A nanobody against an ArnR1-like winged helix-turn-helix protein

The target was an ArnR1-like winged helix-turn-helix domain-containing protein from Nitrososphaerota, or possibly one domain of it: MPLNAAGWSNRGWLEIIEFILLMCENGARKTHVMYRCNLNSKQINQYLEFLLDSGMLEMIQERPSSKRYIYKTTDLGKKFIAHYKQLASLFTKAPPPSLT

The starting binder was a nanobody: EVQLVESGGGLVQPGGSLRLSCAASDYTLSDNLNGWYRQAPGKGREFVAAIFFGDLTSYADSVKGRFTISRDNSKNTVYLQMNSLRAEDTAVYYCAAFVPDRGLKSYWGQGTQVTVSS

Folding the sequences together gives this model.
Amino acid sequence: MPLNAAGWSNRGWLEIIEFILLMCENGARKTHVMYRCNLNSKQINQYLEFLLDSGMLEMIQERPSSKRYIYKTTDLGKKFIAHYKQLASLFTKAPPPSLT
Amino acid sequence: EVQLVESGGGLVQPGGSLRLSCAASDYTLSDNLNGWYRQAPGKGREFVAAIFFGDLTSYADSVKGRFTISRDNSKNTVYLQMNSLRAEDTAVYYCAAFVPDRGLKSYWGQGTQVTVSS
């Protein structure tokens, strides 16, 4: 049974990003992140792609010469965590585009 | 639709300076994470600098002390001041905006070429 996306609709995407970045501070496998966040595969791929593209996460080898990669929070990602509350208030204040 | 337009690239000698600009339309840059990324031929895209809401900044180690990111909210523009340029800074430089509240969208400019050559 997939982890329930319906309970997910009550969490903000900034809360999810912050949680992923916290879990990955010392490195984490994708399946561990997916399980802890209660996300399905499609949802976790969206978040991971966004975080990798922004440079808040990076993929590294779990061990030297390992074919397995894990996700680790970068210094940029750590700065994002530190200012989460400030960023959350700005991200949720998108006014209508009637700007003059 | 969100559009980001970079400018200010060009050819410069080692030790020289350039200022890149990124102007946004249909989107307010000050609301999100804004950054500069670069891609050299045959290499992956790498993080250069970011500015968070307010005045918080982050830099890649390779550019720290030489590059400065800034934002002019009245012009809806983000800048990258590049000083003490080196050959390894040669790349296409992209401006990006990362917008989680629009379905985890990222927006990228077309890129501007920076070439550092003697």

Residues are numbered sequentially along each chain, without an antibody numbering scheme. Every structure and outcome here was predicted by a model, and none was measured.

The site lay mostly on helices. The binder's third variable loop, CDR3, placed Phe98, Pro100 and Leu104 around target Phe50. Its CDR2 met the helix carrying target Leu76, Lys79, Phe80, His83 and Leu87. Leu33 in CDR1 touched target Met56, while in the framework, Phe47 rested on target Leu76 and Tyr37 hydrogen-bonded to the backbone of target Ser54. Each mutant was built from the running best, initially this nanobody, and compared with it.

The first mutant had methionine in place of Leu104 and tyrosine in place of Lys105, both in CDR3. Predicted binding was much weaker. Leu104 had nestled against target Gln46, Tyr47 and Phe50, whereas Lys105 had only grazed Phe50. The mutant could not be placed reliably on the target, so its contacts were unknown, and neither replacement could be blamed alone.

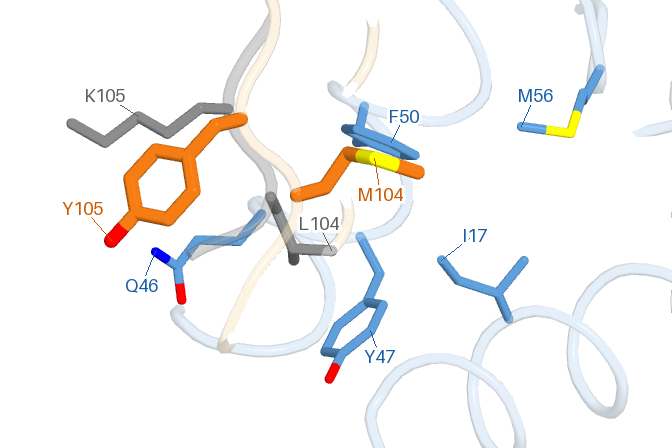
Methionine in place of Leu104 and tyrosine in place of Lys105, laid onto the earlier pose, with old side chains gray, new ones orange, and target residues, including Gln46, Tyr47 and Phe50, blue. Here and below, any dashes link polar atoms that lie close in one sampled model; some don't hold up in repeat predictions, and the text doesn't count them.

With phenylalanine in place of Leu56 in CDR2 and isoleucine in place of Leu104, computed binding went down. Leu56 had leaned on target His83, and no dependable pose emerged for the mutant. Isoleucine is as hydrophobic as leucine but branches nearer the backbone, so shape may have mattered at 104, although the new ring at 56 could equally have been responsible.

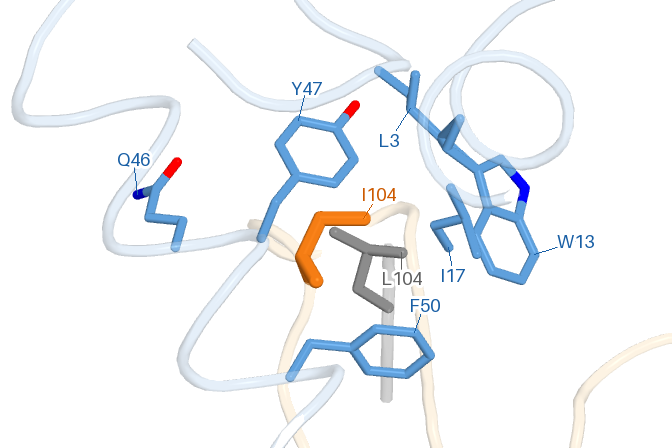
Isoleucine in place of Leu104, near target Trp13, Gln46, Tyr47 and Phe50.

Serine in place of Leu56, with tryptophan in place of Lys105, was predicted to impair binding severely. This removed hydrophobic surface beside target His83 and exchanged a flexible, charged side chain for a bulky ring near target Phe50. Either might have been costly, but the pose was too uncertain to tell.

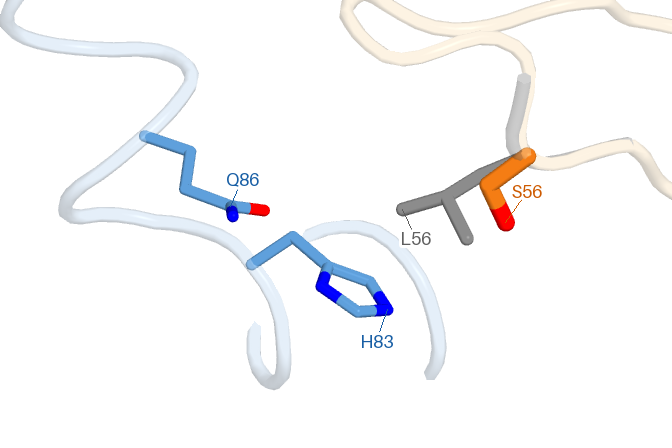
Serine in place of Leu56, laid onto the earlier pose beside target His83 and Gln86.

Next came valine in place of Phe98 and aspartate in place of Pro100, and the modelled interface deteriorated. Phe98 had covered target Phe50, Asp53 and Ser54, and Pro100 had touched target Trp13, Ile17 and Phe50. Shrinking one side chain and charging the other plausibly suited this largely nonpolar patch poorly, though the new contacts could not be established.

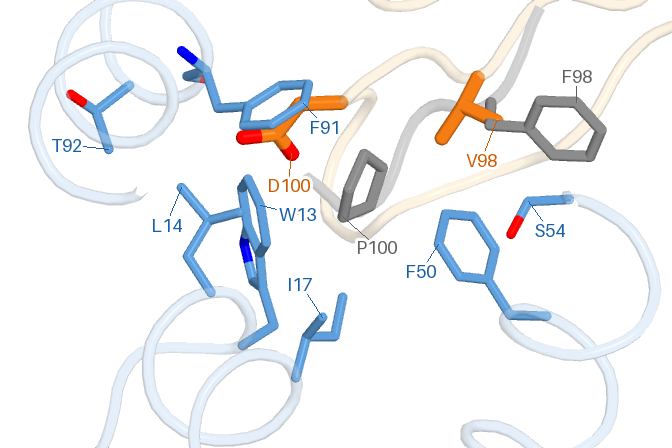
Valine in place of Phe98 and aspartate in place of Pro100, laid onto the earlier pose near target Trp13, Ile17, Phe50 and Ser54.

With asparagine alone in place of Pro100, predicted binding was essentially unchanged. Asparagine kept the contact with target Trp13 but gave up Ile17 and Phe50. The binder shifted: its Leu33 reached target Phe80, its Ser58 hydrogen-bonded to target His83, and its Leu104 traded target Gln46 for Trp13. Gains and losses may have cancelled, and proline stayed.

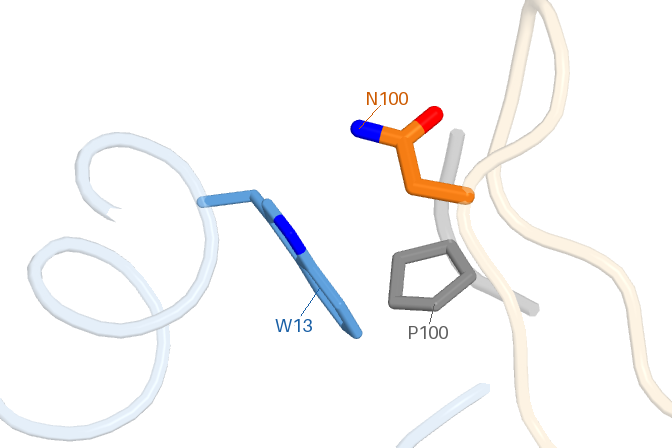
Asparagine in place of Pro100 beside target Trp13, with the old binder laid onto the new pose.

Phenylalanine in place of Asp101, in CDR3, left computed binding about level. Aspartate had touched target Trp13, and the ring lay on target Leu14 instead. Exchanging one neighbour for another apparently offered little, and the replacement was not kept.

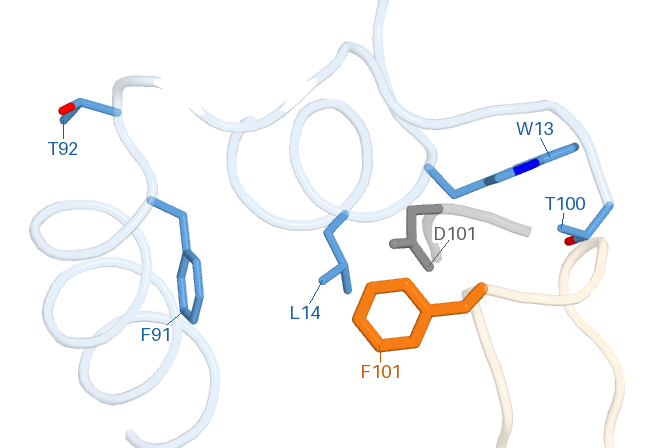
Phenylalanine in place of Asp101, near target Trp13, Leu14 and Phe91.

Another mutant combined tyrosine in place of Leu56, serine in place of Leu104 and isoleucine in place of Lys105. Predicted binding was greatly reduced, with no trustworthy pose. Small, polar serine would hardly cover target Tyr47 and Phe50 as leucine had, but its effect could not be separated from the others.

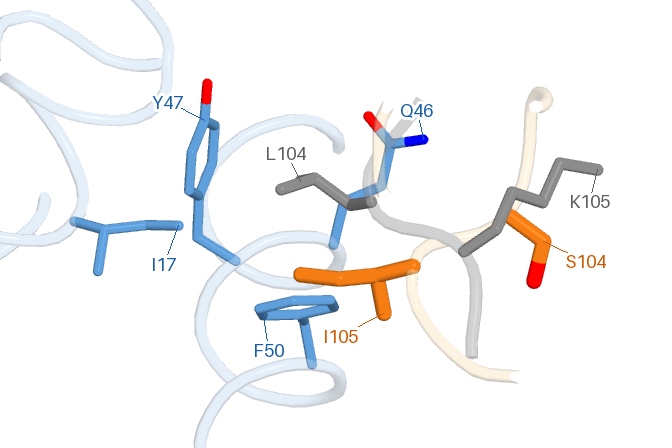
Serine in place of Leu104 and isoleucine in place of Lys105, laid onto the earlier pose near target Gln46, Tyr47 and Phe50.

With tryptophan in place of Phe98 and leucine in place of Lys105, computed binding fell sharply. The larger ring may not have fitted where phenylalanine had met target Phe50, Asp53 and Ser54, though the model gave no firm placement. Every mutant so far that lacked Lys105 had fared very badly, but always alongside other replacements.

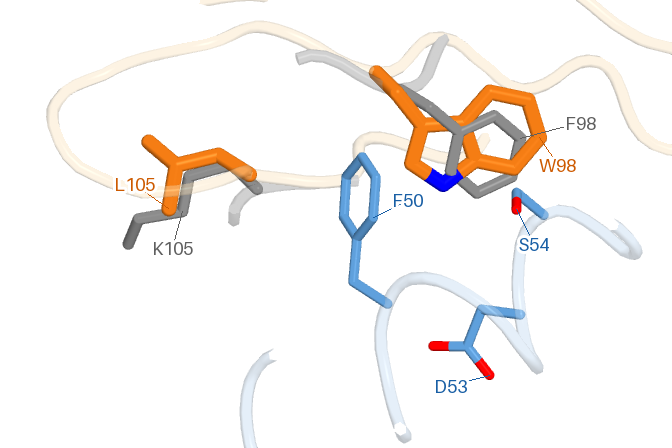
Tryptophan in place of Phe98 and leucine in place of Lys105, laid onto the earlier pose near target Phe50, Asp53 and Ser54.

Asparagine in place of Asp31 in CDR1, with lysine in place of Ser106 in CDR3, was predicted to improve binding. Serine had scarcely reached target Asp53. Lysine formed salt bridges with target Glu49 and Asp53 and lay against Phe50. Meanwhile, binder Pro100 moved from target Trp13 to Leu14, and binder Leu104 picked up Trp13.

Neither residue at 31 made a steady contact, so charge pairing was the likelier explanation, although the replacements were not tested apart. Both entered the running best.

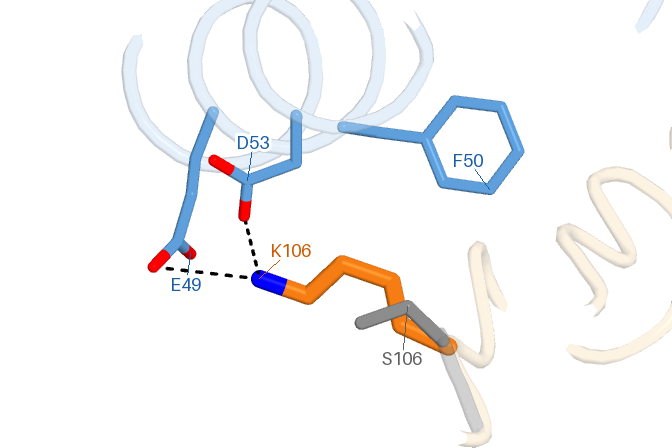
Lysine in place of Ser106 near target Glu49, Phe50 and Asp53, with the old binder laid onto the new pose.

On that background, tyrosine in place of Phe52 in CDR2 and histidine in place of Lys105 made predicted binding far weaker. Phe52 had sat against target Leu76 and Phe80, where an added hydroxyl might have been buried without a partner. The mutant's position was unresolved, however, and Lys105 had again been removed.

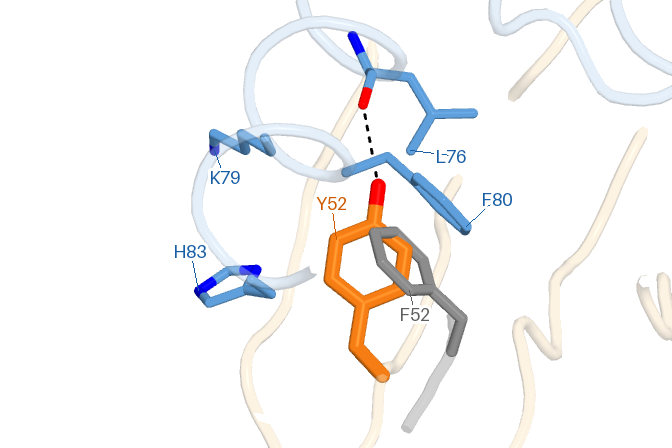
Tyrosine in place of Phe52, near target Leu76, Lys79, Phe80 and His83.

With isoleucine in place of Leu56 and phenylalanine in place of Pro100, the modelled interface improved. Isoleucine preserved the contact with target His83. Phe100 retained proline's neighbours, target Leu14, Ile17 and Phe50, extended to target Met56, Phe80 and Phe91, and made a backbone hydrogen bond to target Trp13. Binder Lys106 slipped off target Phe50.

Filling this hydrophobic patch with a large ring probably explained the gain, though a contribution from isoleucine could not be excluded. Both replacements were carried forward.

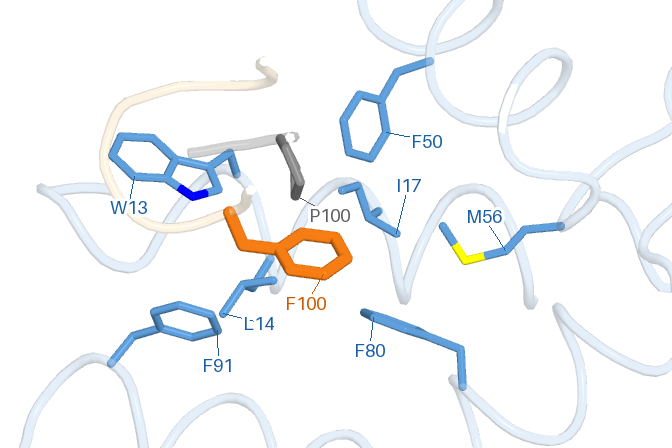
Phenylalanine in place of Pro100, among target Trp13, Leu14, Ile17, Phe50, Met56, Phe80 and Phe91.

Leucine in place of Phe53, in CDR2, made predicted binding stronger. The ring had touched target Gln86, Leu87 and Leu90, whereas leucine touched His83, Gln86 and Leu87. The smaller side chain seemed to fit better along this helix. Here the gain belonged to a single replacement, which joined the running best.

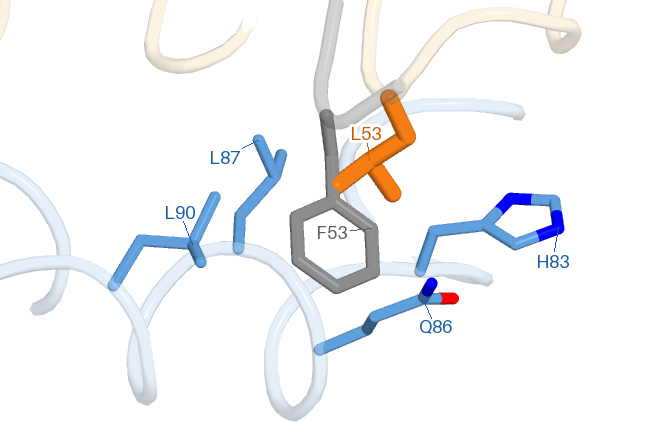
Leucine in place of Phe53, beside target His83, Gln86, Leu87 and Leu90.

The next mutant had glycine in place of Ser58 in CDR2, with lysine in place of Asp101 and serine in place of Arg102 in CDR3. Computed binding went down steeply. Ser58 had hydrogen-bonded to target Asp75 and rested on Leu76, while glycine merely brushed Leu76 and Lys79. Asp101 had by now been lying against target Phe91, but lysine found no steady partner. Position 102 hardly touched target Trp13 before or after.

The pose shifted, and binder Leu33 lost target Leu76. The contacts pointed toward positions 58 and 101 without dividing the cost between them.

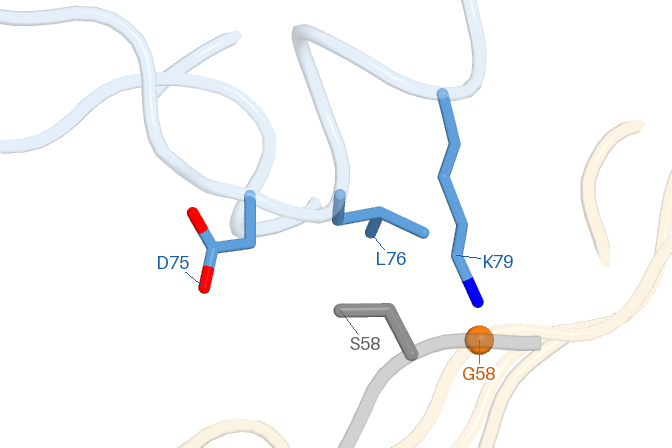
Glycine in place of Ser58, near target Asp75, Leu76 and Lys79.

Glutamine in place of Asn32 in CDR1 and methionine in place of Ala50 in CDR2 were predicted to impair binding greatly. Asn32 had only skimmed target Phe91, while Ala50 had sat directly against target Leu76. Methionine may have been too long for that space, but there was no reliable pose to check this against.

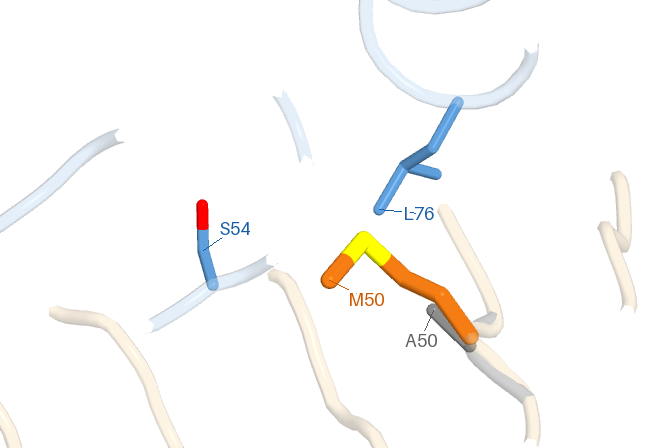
Methionine in place of Ala50, laid onto the earlier pose near target Ser54 and Leu76.

With isoleucine in place of Leu53 and tryptophan in place of Asp101, predicted binding was reduced. Position 53 still met target His83, Gln86 and Leu87, and position 101 still met target Phe91. The contacts therefore did not explain the loss, and the running best stood.

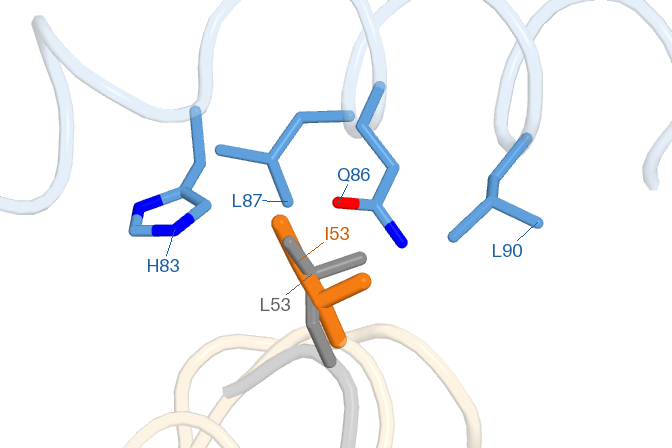
Isoleucine in place of Leu53, beside target His83, Gln86, Leu87 and Leu90.

Then came alanine in place of Asn32, aspartate in place of Val99 in CDR3, and serine in place of Arg102. Computed binding went up. Where arginine had grazed target Trp13, Ser102 made a backbone hydrogen bond to target Asn10. Ala32 had no steady contact, and position 99 remained at the fringe of target Phe50. Binder Leu104 regained target Gln46, while binder Phe100 lost target Ile17 and Phe50.

Since the new bond involved backbone, the benefit may have come from the loop settling differently. No replacement was isolated, and all three were kept.

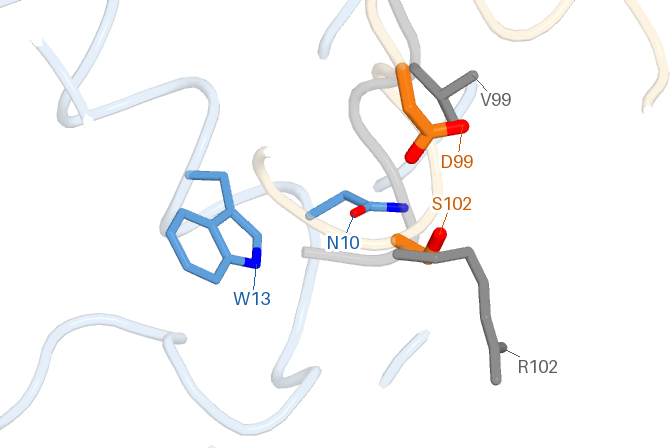
Serine in place of Arg102 and aspartate in place of Val99, with target Asn10 and Trp13.

With phenylalanine in place of Thr57 and glycine in place of Ser58, both in CDR2, predicted binding was about the same. The backbone hydrogen bond from position 57 to target Lys79 survived, but serine's bond to target Asp75 vanished. Binder Phe52 lost target Leu76, and binder Asp61 came close to the likewise negative target Asp75. The contacts did not show what offset these changes, and neither replacement was retained.

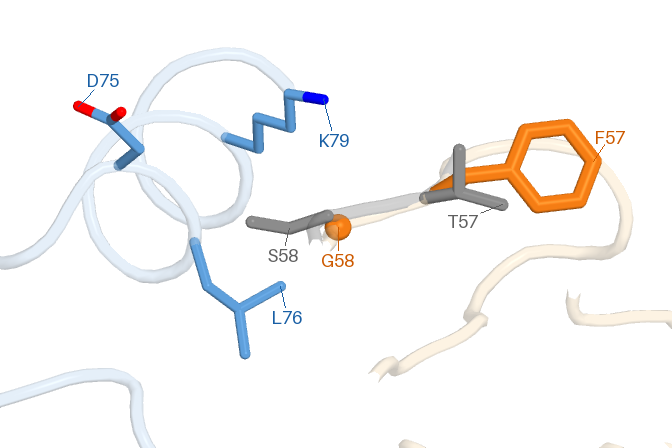
Glycine in place of Ser58 and phenylalanine in place of Thr57, near target Asp75, Leu76 and Lys79.

Histidine in place of Phe98 and tyrosine in place of Leu104 made predicted binding much weaker. Phe98 had lain on target Phe50, Asp53 and Ser54, and Leu104 on target Trp13, Gln46, Tyr47 and Phe50. Both new side chains were more polar and may have suited the surface around Phe50 less well, but the model could not settle on a pose.

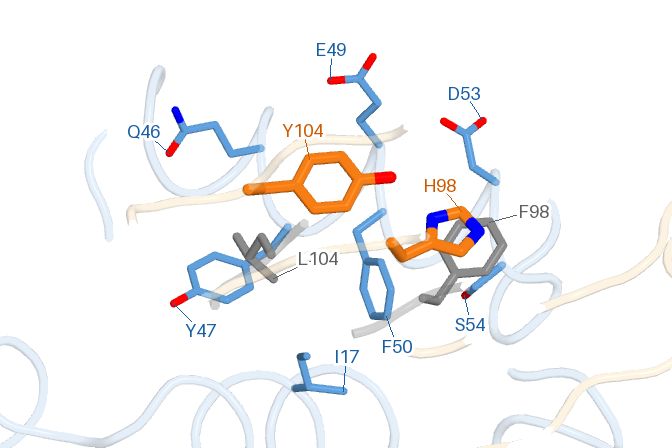
Tyrosine in place of Leu104 and histidine in place of Phe98, near target Gln46, Tyr47, Phe50, Asp53 and Ser54.

With glycine alone in place of Ser58, the modelled interface deteriorated. Again the bond to target Asp75 disappeared, binder Asp61 approached that acid, and binder Phe52 left target Leu76, although binder Lys106 recovered target Phe50. This isolated the value of serine, probably through its hydroxyl, and suggested that Phe57 had compensated when paired with this glycine earlier. Serine stayed.

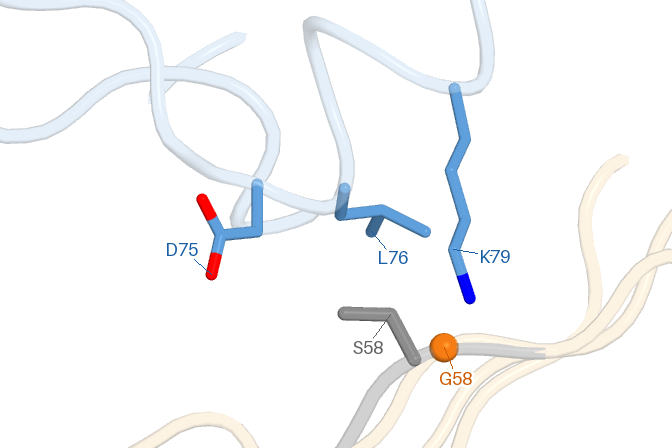
Glycine alone in place of Ser58, near target Asp75, Leu76 and Lys79.

The best design overall carried Asn31, Ala32, Leu53, Ile56, Asp99, Phe100, Ser102 and Lys106. Its predicted binding was far stronger than that of the starting nanobody, and its interface was modelled with confidence. Its sequence was: EVQLVESGGGLVQPGGSLRLSCAASDYTLSNALNGWYRQAPGKGREFVAAIFLGDITSYADSVKGRFTISRDNSKNTVYLQMNSLRAEDTAVYYCAAFDFDSGLKKYWGQGTQVTVSS

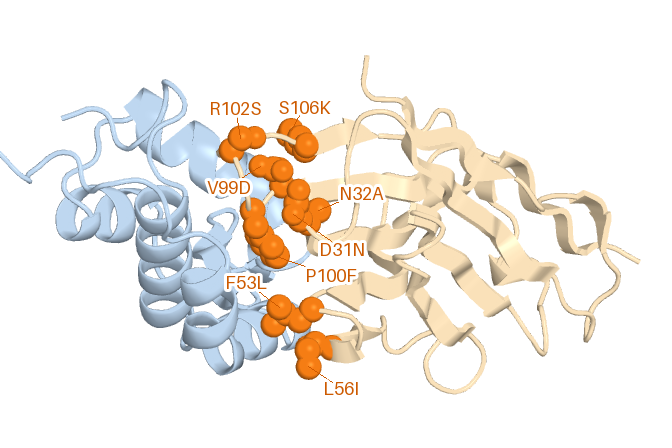
The whole final complex, with the target pale blue, the binder pale orange, and side chains that differ from the start as orange spheres.

What did this target want from a binder? In CDR3, the predictions favored phenylalanine at 98 and leucine at 104 around target Phe50, and an aromatic ring at 100, which ended up against target Phe80, Leu87 and Phe91. They also favored a positive charge at 106, paired with target Glu49 and Asp53, and a loop whose backbone from 100 to 103 could hydrogen-bond to target Asn10.

In CDR2, they favored phenylalanine at 52 against target Leu76 and Phe80, leucine at 53 and an aliphatic side chain at 56 beside target His83, and serine at 58 to reach target Asp75. Binder Leu33, Tyr37 and Phe47 supported the interface but were never varied.

The clearest thing to avoid was glycine alone at 58. The predictions also disfavored mutants that enlarged binder Ala50 or replaced binder Phe52, Phe98, Leu104 or Lys105, although those replacements always came with others, so their individual costs remained unknown.